The target is DNA-directed RNA polymerase subunit Rpo5.

Target sequence: MKISSHEMVPTHEIIPREEIPLLLEKYSIKMQQFPKLLDTDPLVLEIGATPGDVVKITRMSPTAGESTYYRLVIATSL

Starting antibody Fv, with its heavy (HC) and light (LC) chains each numbered sequentially: VH: EVQLVESGGGLVQPKGSLKLSCAASGFTFSDYAMNWVRQAPGKGLEWVARIRIKSLNYATYYADSVKDRFTISRDDSQSMLYLQMNNLKTEDTAMYYCVRDAEIEERDELLIVLEYWGQGTLVTVSA VL: DIQMTQSTSSLSASLGDRVTISCRASQDIVDLLNWYQQKPDGTVKVLIYYASNRLSGVPSRFSGSGSGTDYSLTISNLEQEDIATYFCQQTLSLPLTFGGGTKLEIK

In silico complex, binder last:
Amino acid sequence: MKISSHEMVPTHEIIPREEIPLLLEKYSIKMQQFPKLLDTDPLVLEIGATPGDVVKITRMSPTAGESTYYRLVIATSL
Amino acid sequence: EVQLVESGGGLVQPKGSLKLSCAASGFTFSDYAMNWVRQAPGKGLEWVARIRIKSLNYATYYADSVKDRFTISRDDSQSMLYLQMNNLKTEDTAMYYCVRDAEIEERDELLIVLEYWGQGTLVTVSA
Amino acid sequence: DIQMTQSTSSLSASLGDRVTISCRASQDIVDLLNWYQQKPDGTVKVLIYYASNRLSGVPSRFSGSGSGTDYSLTISNLEQEDIATYFCQQTLSLPLTFGGGTKLEIK
Repeated sequence: MKISSHEMVPTHEIIPREEIPLLLEKYSIKMQQFPKLLDTDPLVLEIGATPGDVVKITRMSPTAGESTYYRLVIATSL
Repeated sequence: EVQLVESGGGLVQPKGSLKLSCAASGFTFSDYAMNWVRQAPGKGLEWVARIRIKSLNYATYYADSVKDRFTISRDDSQSMLYLQMNNLKTEDTAMYYCVRDAEIEERDELLIVLEYWGQGTLVTVSA
Repeated sequence: DIQMTQSTSSLSASLGDRVTISCRASQDIVDLLNWYQQKPDGTVKVLIYYASNRLSGVPSRFSGSGSGTDYSLTISNLEQEDIATYFCQQTLSLPLTFGGGTKLEIK
């Protein structure tokens, strides 16, 4: 069954590269603190993200509402 | 043992074309992403292009300096890598290396490491 | 694109010395950095991957360190065979980019 059509499936968007420093400053974090997302991940391929992109993930929960987190796309050897 | 043998280099005039070949042996060619890396005389290394495996639709990537002029391709049945170079410029003069990735996994990541290099083929672009 | 800078283009040292070659990235590359050795005859060998891991067969006198934007290759107890040009290379994103190289010579 395809989960992507369900309302609880998170949305994904690519953060413009020039906005990444602002994001790091806003949350007082470093690039290495982002969880990684391999460039072979089907999601990365679907949204057209490339290595070095930061992907914003917005997840809706029936009880907690909207939550947002980020992943760093990295290049792989395949 | 892994072997990569480049050929097809030579002297060509500006705006000309040249096709480089790389014959691979000693490993299952279709399992690996492949690269071209170049080095202009007396200069540093410059990555040129990369082509991924079949399961990733043979996706290709290029350095900005060669984008839209060079085309990387592969023939897995013959274990061959190619670089079609069009509209050549004097700054394309370089030794061109065929390069295979290492198979290294670290921290749950499949790392790109340019491990196996051929001996290179010289391309000279001169009026 | 991520720019890689090796501020020292040439370095002279004596046999037995400890030398350090620096590399700086234009952005945080999260340790996704490799070091390559190119011998005078043109042959290229990878020494270090993921900033600090030696490949099999690389002498232990080679070590990599650093994080974020600043990385170093250290060669302890310098030997004649270490005469080469050393390149750093980021592997976070495509296009892959190399530093300009540091040529190591023996005094």

All structures and outcomes here come from a model's predictions and scoring, and none from laboratory measurement.

## Step 1: HC 52, 56 and 110

What happens on swapping HC arginine 52 to lysine, HC leucine 56 to tyrosine and HC leucine 110 to methionine?

Result: The variant is inferior by the score to the starting design, which remains the parent sequence, the best so far. In the parent, HC Arg52 forms a salt bridge with target Asp39 and hydrogen-bonds to target Thr76, and all three original residues rest against target Leu78. The model cannot place the variant reliably, and no single swap can be blamed.

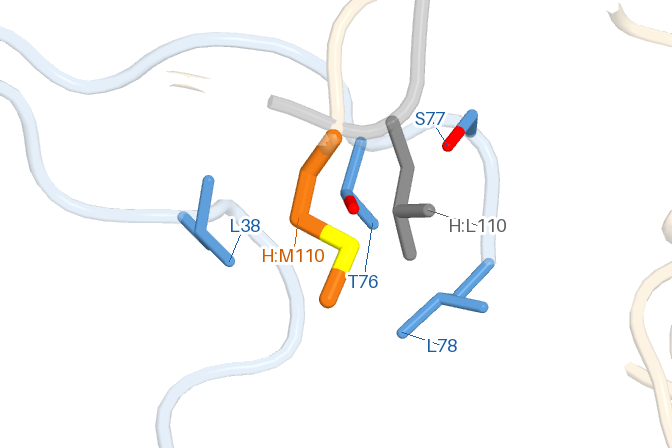
HC leucine 110 to methionine, with the old side chain gray, the new one orange, and target Leu38, Thr76, Ser77 and Leu78 blue. Each close-up shows one of several predicted models, with close polar atoms joined by dashes; the text follows the consensus of the predictions, so the two can differ.

## Step 2: LC 92

How does LC leucine 92 to alanine fare?

Result: Binding is far less likely, by the model, so leucine stays. It lies against target Leu72 and Ile74 and makes a backbone hydrogen bond with target Ala75. The variant's placement is uncertain, but alanine is probably too small to cover this hydrophobic patch.

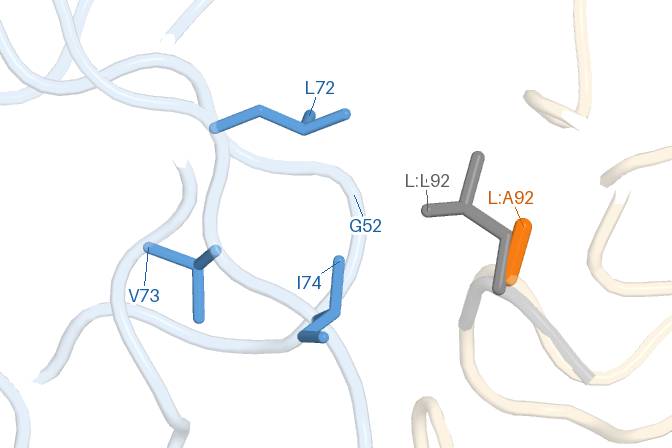
LC leucine 92 to alanine, overlaid on the parent's pose, near target Leu72 and Ile74.

## Step 3: LC 28

What does LC aspartate 28 to leucine do?

Result: By the score, this swap is inferior, and it is dropped. LC Asp28 touches target Met31. Leucine might seem a natural partner for methionine, but no dependable pose emerges, and the contacts do not explain the decline.

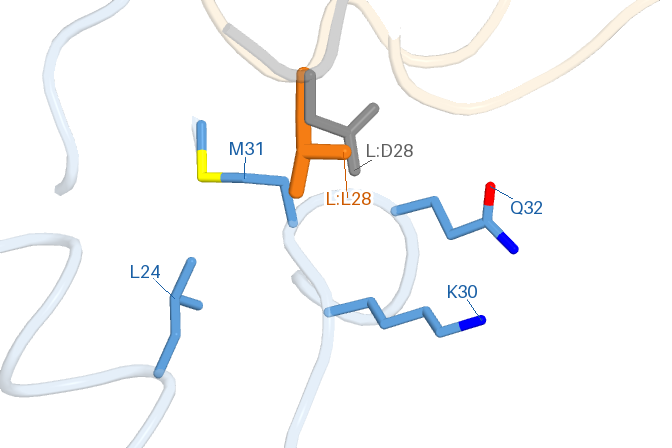
LC aspartate 28 to leucine, overlaid on the parent's pose, near target Lys30, Met31 and Gln32.

## Step 4: LC 32

What follows from LC leucine 32 to valine?

Result: The two designs are about level by the score, and the parent sequence stands. LC Leu32 reaches target Ile74, whereas the shorter valine finds no lasting partner. HC Leu110 also loses touch with target Leu78, so these contacts appear dispensable here.

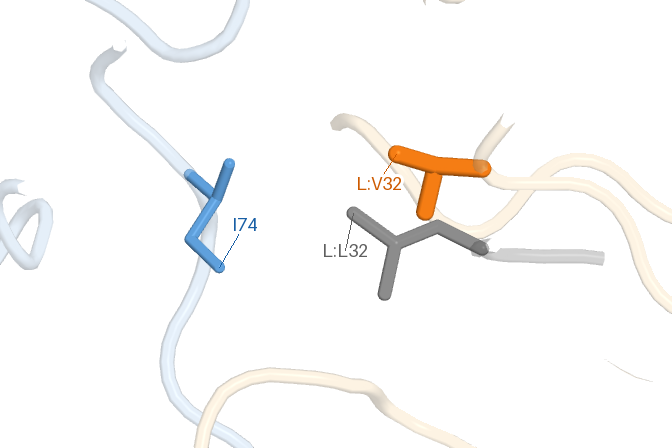
LC leucine 32 to valine, beside target Ile74.

## Step 5: HC 52, LC 32 and 93

How do HC arginine 52 to glycine, LC leucine 32 to threonine and LC serine 93 to lysine work together?

Result: This combination is much less likely to bind, by the model, and is set aside. Glycine removes the side chain that paired with target Asp39, threonine replaces a hydrophobic neighbour of target Ile74, and lysine adds length and charge where serine met target Pro51. Any of these could matter, and there is no trustworthy pose to inspect.

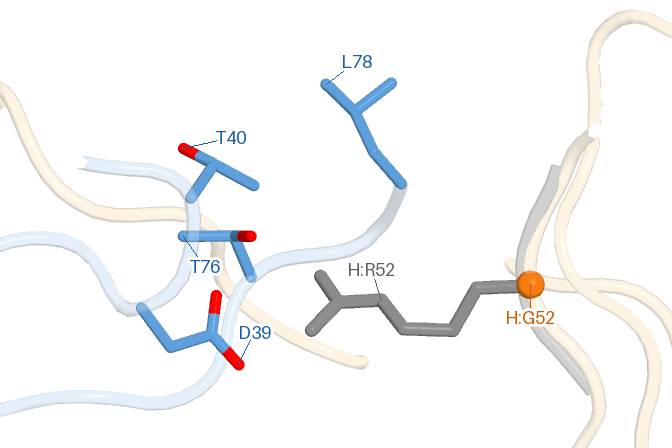
HC arginine 52 to glycine, overlaid on the parent's pose, near target Asp39, Thr76 and Leu78.

## Step 6: LC 94

What is the effect of LC leucine 94 to tyrosine?

Result: Tyrosine is far superior by the score and joins the parent sequence. Leucine, in the third LC binding loop, only grazes target Pro51, while tyrosine settles against it. Aromatic rings pack well against proline, which plausibly explains the gain.

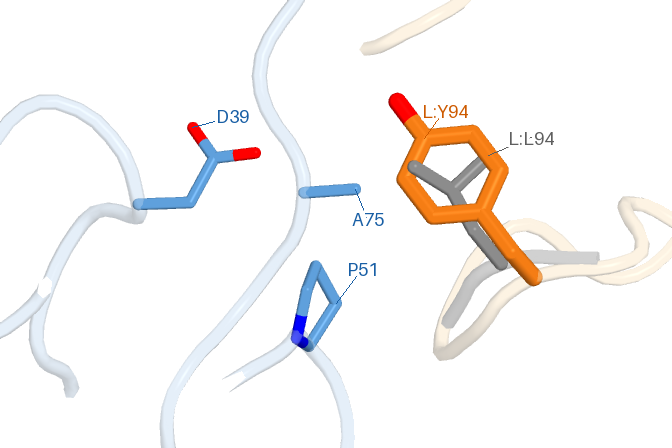
LC leucine 94 to tyrosine, with target Asp39, Pro51 and Ala75.

## Step 7: HC 50, LC 30 and 92

What comes of HC arginine 50 to methionine, LC valine 30 to proline and LC leucine 92 to aspartate?

Result: The trio is far inferior by the score, and none is kept. In the parent, HC Arg50 hydrogen-bonds to the backbone of target Thr76 and Ser77, which methionine's side chain cannot do. LC Val30 covers target Met31, Gln32 and Leu72, and LC Leu92 meets target Gly52 and Leu72. Proline may distort its loop, and aspartate may bury a charge, but the variant has no clear pose and the effects cannot be separated.

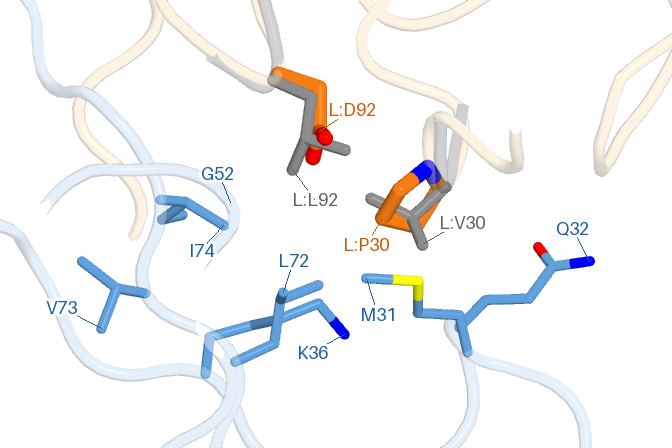
LC valine 30 to proline and LC leucine 92 to aspartate, overlaid on the parent's pose, near target Met31, Gln32, Gly52 and Leu72.

## Step 8: LC 94

How does the design respond to LC tyrosine 94 to arginine?

Result: By the model, it becomes far less likely to bind, so tyrosine remains. Arginine gains a salt bridge with target Asp39 and a hydrogen bond to the backbone of target Thr76. However, the packing against target Pro51 goes, and HC Ile53 lets go of target Leu78. The new polar bonds seem a poor trade for these losses.

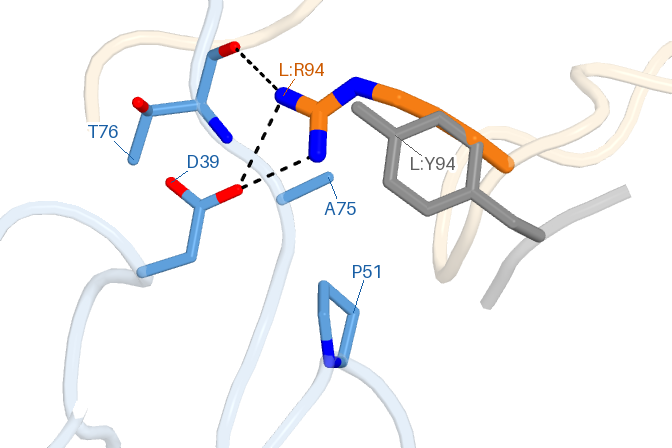
LC tyrosine 94 to arginine, with target Asp39, Pro51 and Thr76.

## Step 9: LC 92

Where does LC leucine 92 to phenylalanine lead?

Result: The swap is superior by the score and is carried forward. Phenylalanine keeps the contacts with target Gly52 and Leu72 and extends to target Met31. A larger nonpolar side chain probably fills this patch better, consistent with alanine's poor showing.

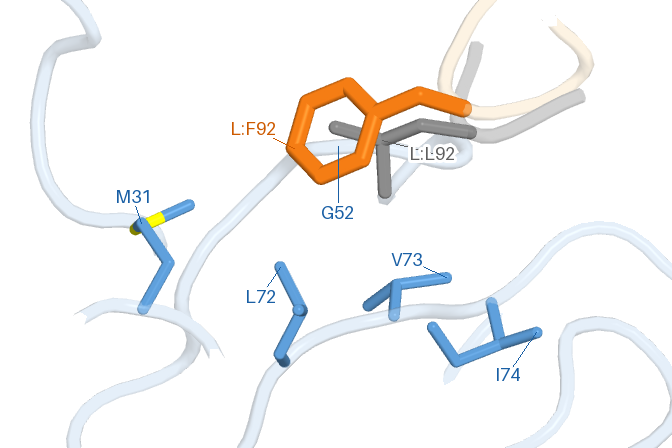
LC leucine 92 to phenylalanine, with target Met31, Gly52 and Leu72.

## Step 10: HC 52 and 110, LC 93

What about HC arginine 52 to asparagine, HC leucine 110 to proline and LC serine 93 to valine?

Result: Together they make binding more likely, by the model, and all enter the parent sequence. HC Asn52 gives up arginine's contacts, including the salt bridge to target Asp39, and hydrogen-bonds to the backbone of target Ser77. HC Pro110 keeps a backbone bond to that serine but leans on target Leu38 instead of Thr76 and Leu78. LC Val93 sits against target Pro51, which LC Ser93 only brushed.

Nearby, HC Asp101 gains a hydrogen bond to target Ser77, and HC Glu109 reaches target Lys36. The credit belongs to the combination, since no swap is tested alone.

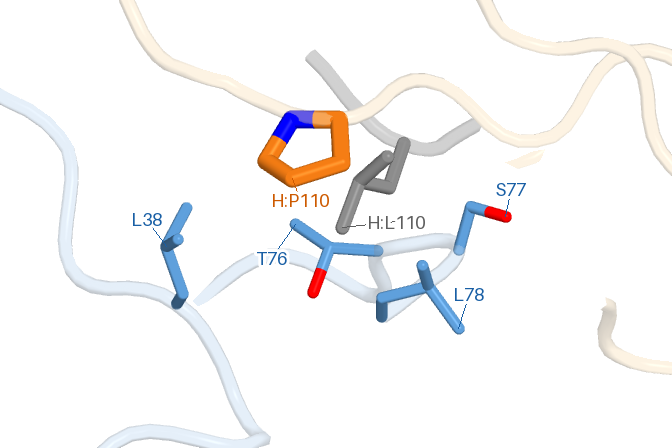
HC leucine 110 to proline, with target Leu38, Thr76, Ser77 and Leu78.

## Step 11: HC 53 and 111, LC 91

How do HC isoleucine 53 to valine, HC leucine 111 to phenylalanine and LC threonine 91 to arginine fare?

Result: By the score, the variant is greatly inferior, leaving the parent sequence unchanged. HC Val53 loses isoleucine's contact with target Leu78, and HC Phe111 holds nothing steadily where leucine skimmed target Ser77. LC Thr91 hardly reached target Ala75, whereas arginine hydrogen-bonds to target Ser77. The pose shifts, and HC Arg50 and HC Asn52 lose their bonds to that serine's backbone, a disruption that may explain the decline.

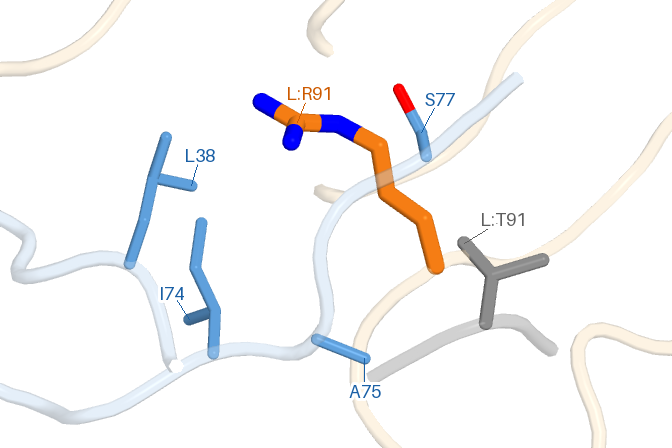
LC threonine 91 to arginine, with target Ala75 and Ser77.

## Step 12: HC 112

What happens with HC isoleucine 112 to valine?

Result: The valine design is less likely to bind, by the model, and is not kept. Isoleucine, in the third HC binding loop, spans target Ala75, Thr76 and Ser77. Valine, one carbon smaller, touches only target Thr76, suggesting that reach matters here.

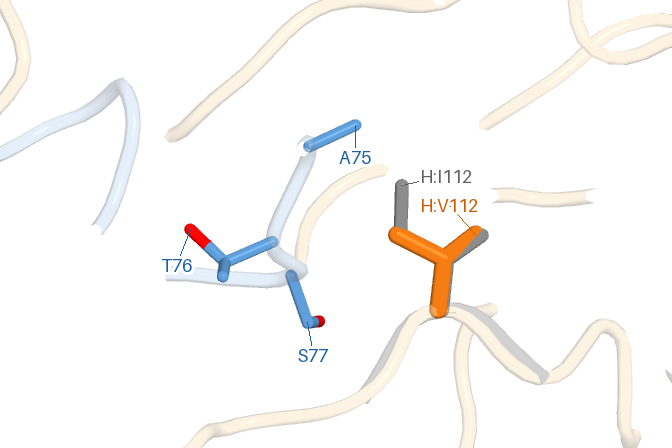
HC isoleucine 112 to valine, beside target Ala75, Thr76 and Ser77.

## Step 13: HC 112

And what does HC isoleucine 112 to glycine do?

Result: Glycine is far inferior by the score, so isoleucine stays. The model settles on no convincing pose. Removing the side chain presumably forfeits the packing along target Ala75 to Ser77, extending the trend seen with valine, and may also loosen the loop.

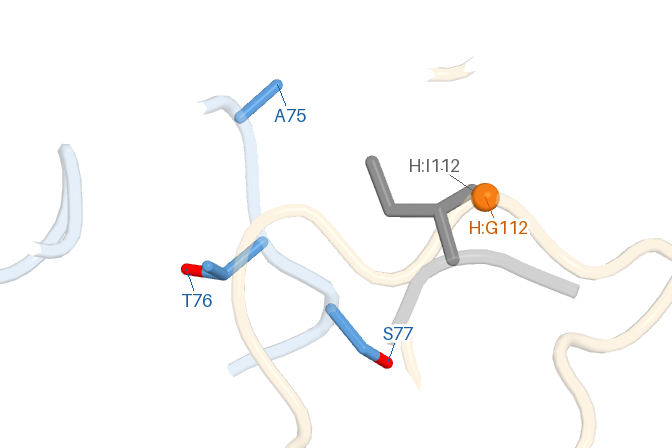
HC isoleucine 112 to glycine, overlaid on the parent's pose, beside target Ala75, Thr76 and Ser77.

## Step 14: HC 33 and 56, LC 92

What follows from HC alanine 33 to valine, HC leucine 56 to phenylalanine and LC phenylalanine 92 to tyrosine?

Result: Binding becomes less likely, by the model, and the parent sequence is retained. HC Val33 meets target Leu78 more fully than alanine did. HC Phe56 preserves the contacts with target Thr40 and Leu78, as LC Tyr92 does with target Gly52, Leu72, Ile74 and Ala75. The cost may lie elsewhere: HC Arg50 and HC Asn52 lose their hydrogen bonds to target Ser77, and HC Ile112 stops packing against it.

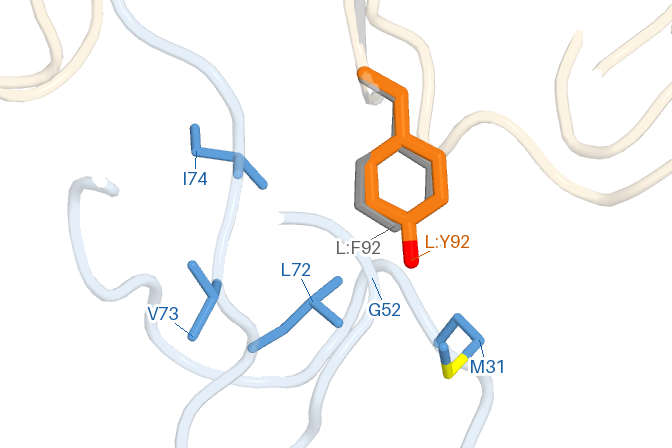
LC phenylalanine 92 to tyrosine, with target Gly52, Leu72 and Ile74.

## Step 15: HC 101

How does HC aspartate 101 to glutamate compare?

Result: It is about as likely to bind, by the model, and aspartate is kept. Both acids hydrogen-bond to target Ser77, so the extra length seems tolerated. Added contacts, from HC Arg50 to target Thr76 and Ser77 and from HC Glu109 to target Ile74, bring no clear benefit.

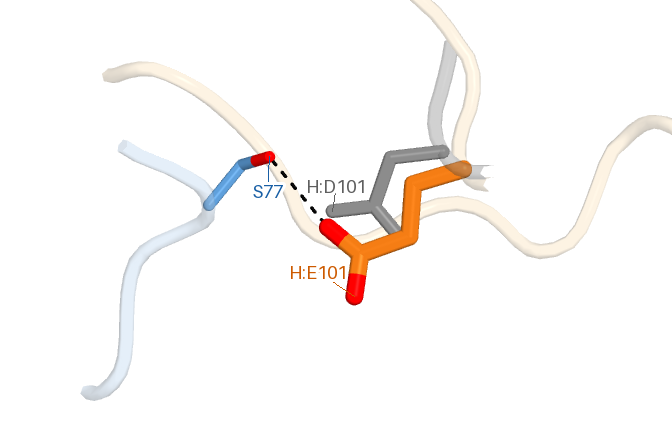
HC aspartate 101 to glutamate, beside target Ser77.

## Step 16: HC 101

What is the effect of HC aspartate 101 to asparagine?

Result: Asparagine is inferior by the score and is discarded. It touches target Ser77 without aspartate's hydrogen bond. HC Asn52 also loses its bond to that serine, although the HC Pro110 backbone gains bonds to target Thr76 and Ser77. Given glutamate's outcome, a charged carboxylate is probably the better hydrogen-bond acceptor here.

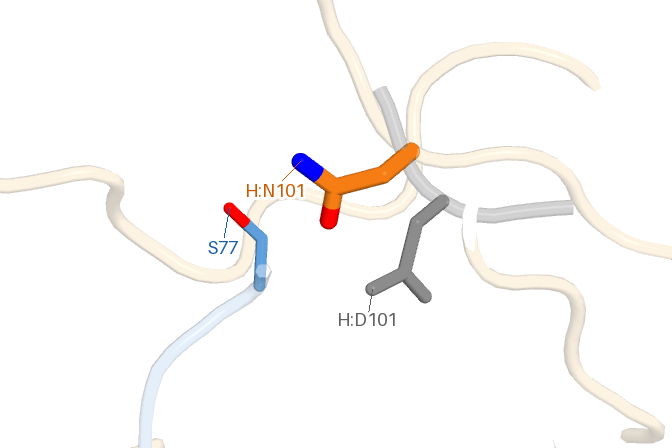
HC aspartate 101 to asparagine, beside target Ser77.

## What the predictions favor

The best design is the parent sequence from step 10: VH: EVQLVESGGGLVQPKGSLKLSCAASGFTFSDYAMNWVRQAPGKGLEWVARINIKSLNYATYYADSVKDRFTISRDDSQSMLYLQMNNLKTEDTAMYYCVRDAEIEERDEPLIVLEYWGQGTLVTVSA VL: DIQMTQSTSSLSASLGDRVTISCRASQDIVDLLNWYQQKPDGTVKVLIYYASNRLSGVPSRFSGSGSGTDYSLTISNLEQEDIATYFCQQTFVYPLTFGGGTKLEIK

Far superior to the start by the score, it carries HC Asn52, HC Pro110, LC Phe92, LC Val93 and LC Tyr94, and its interface is confidently predicted.

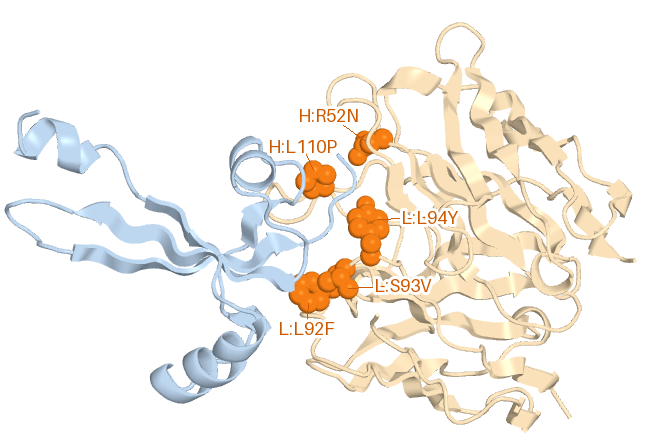
The final complex, with the target pale blue, the binder pale orange, and side chains that differ from the start as orange spheres.

On the LC side, the predictions favor broad nonpolar surfaces. LC Phe92 covers target Gly52, Leu72 and Ile74 and bonds to the backbone of target Ala75, while LC Val30 covers target Met31 and Gln32. Tyrosine is preferred at LC 94, where it first meets target Pro51. In the final design it rests on target Ala75, with LC Val93 against the proline.

On the HC side, they favor hydrogen bonds around Ser77 in the target's tail, from HC Arg50, HC Asn52, the HC Pro110 backbone and an acid at HC 101. Hydrophobic side chains flank these bonds, with HC Ile112 along target Ala75 to Ser77, and HC Ile53 and HC Leu56 against target Leu78. The evidence for HC Asn52, HC Pro110 and LC Val93 applies only to the set.

The predictions argue against shrinking LC 92 or HC 112, and against asparagine at HC 101, leucine at LC 28 and arginine at LC 94. They also disfavor combinations that strip the HC hydrogen bonds from the backbone of target Ser77, even when new contacts form nearby.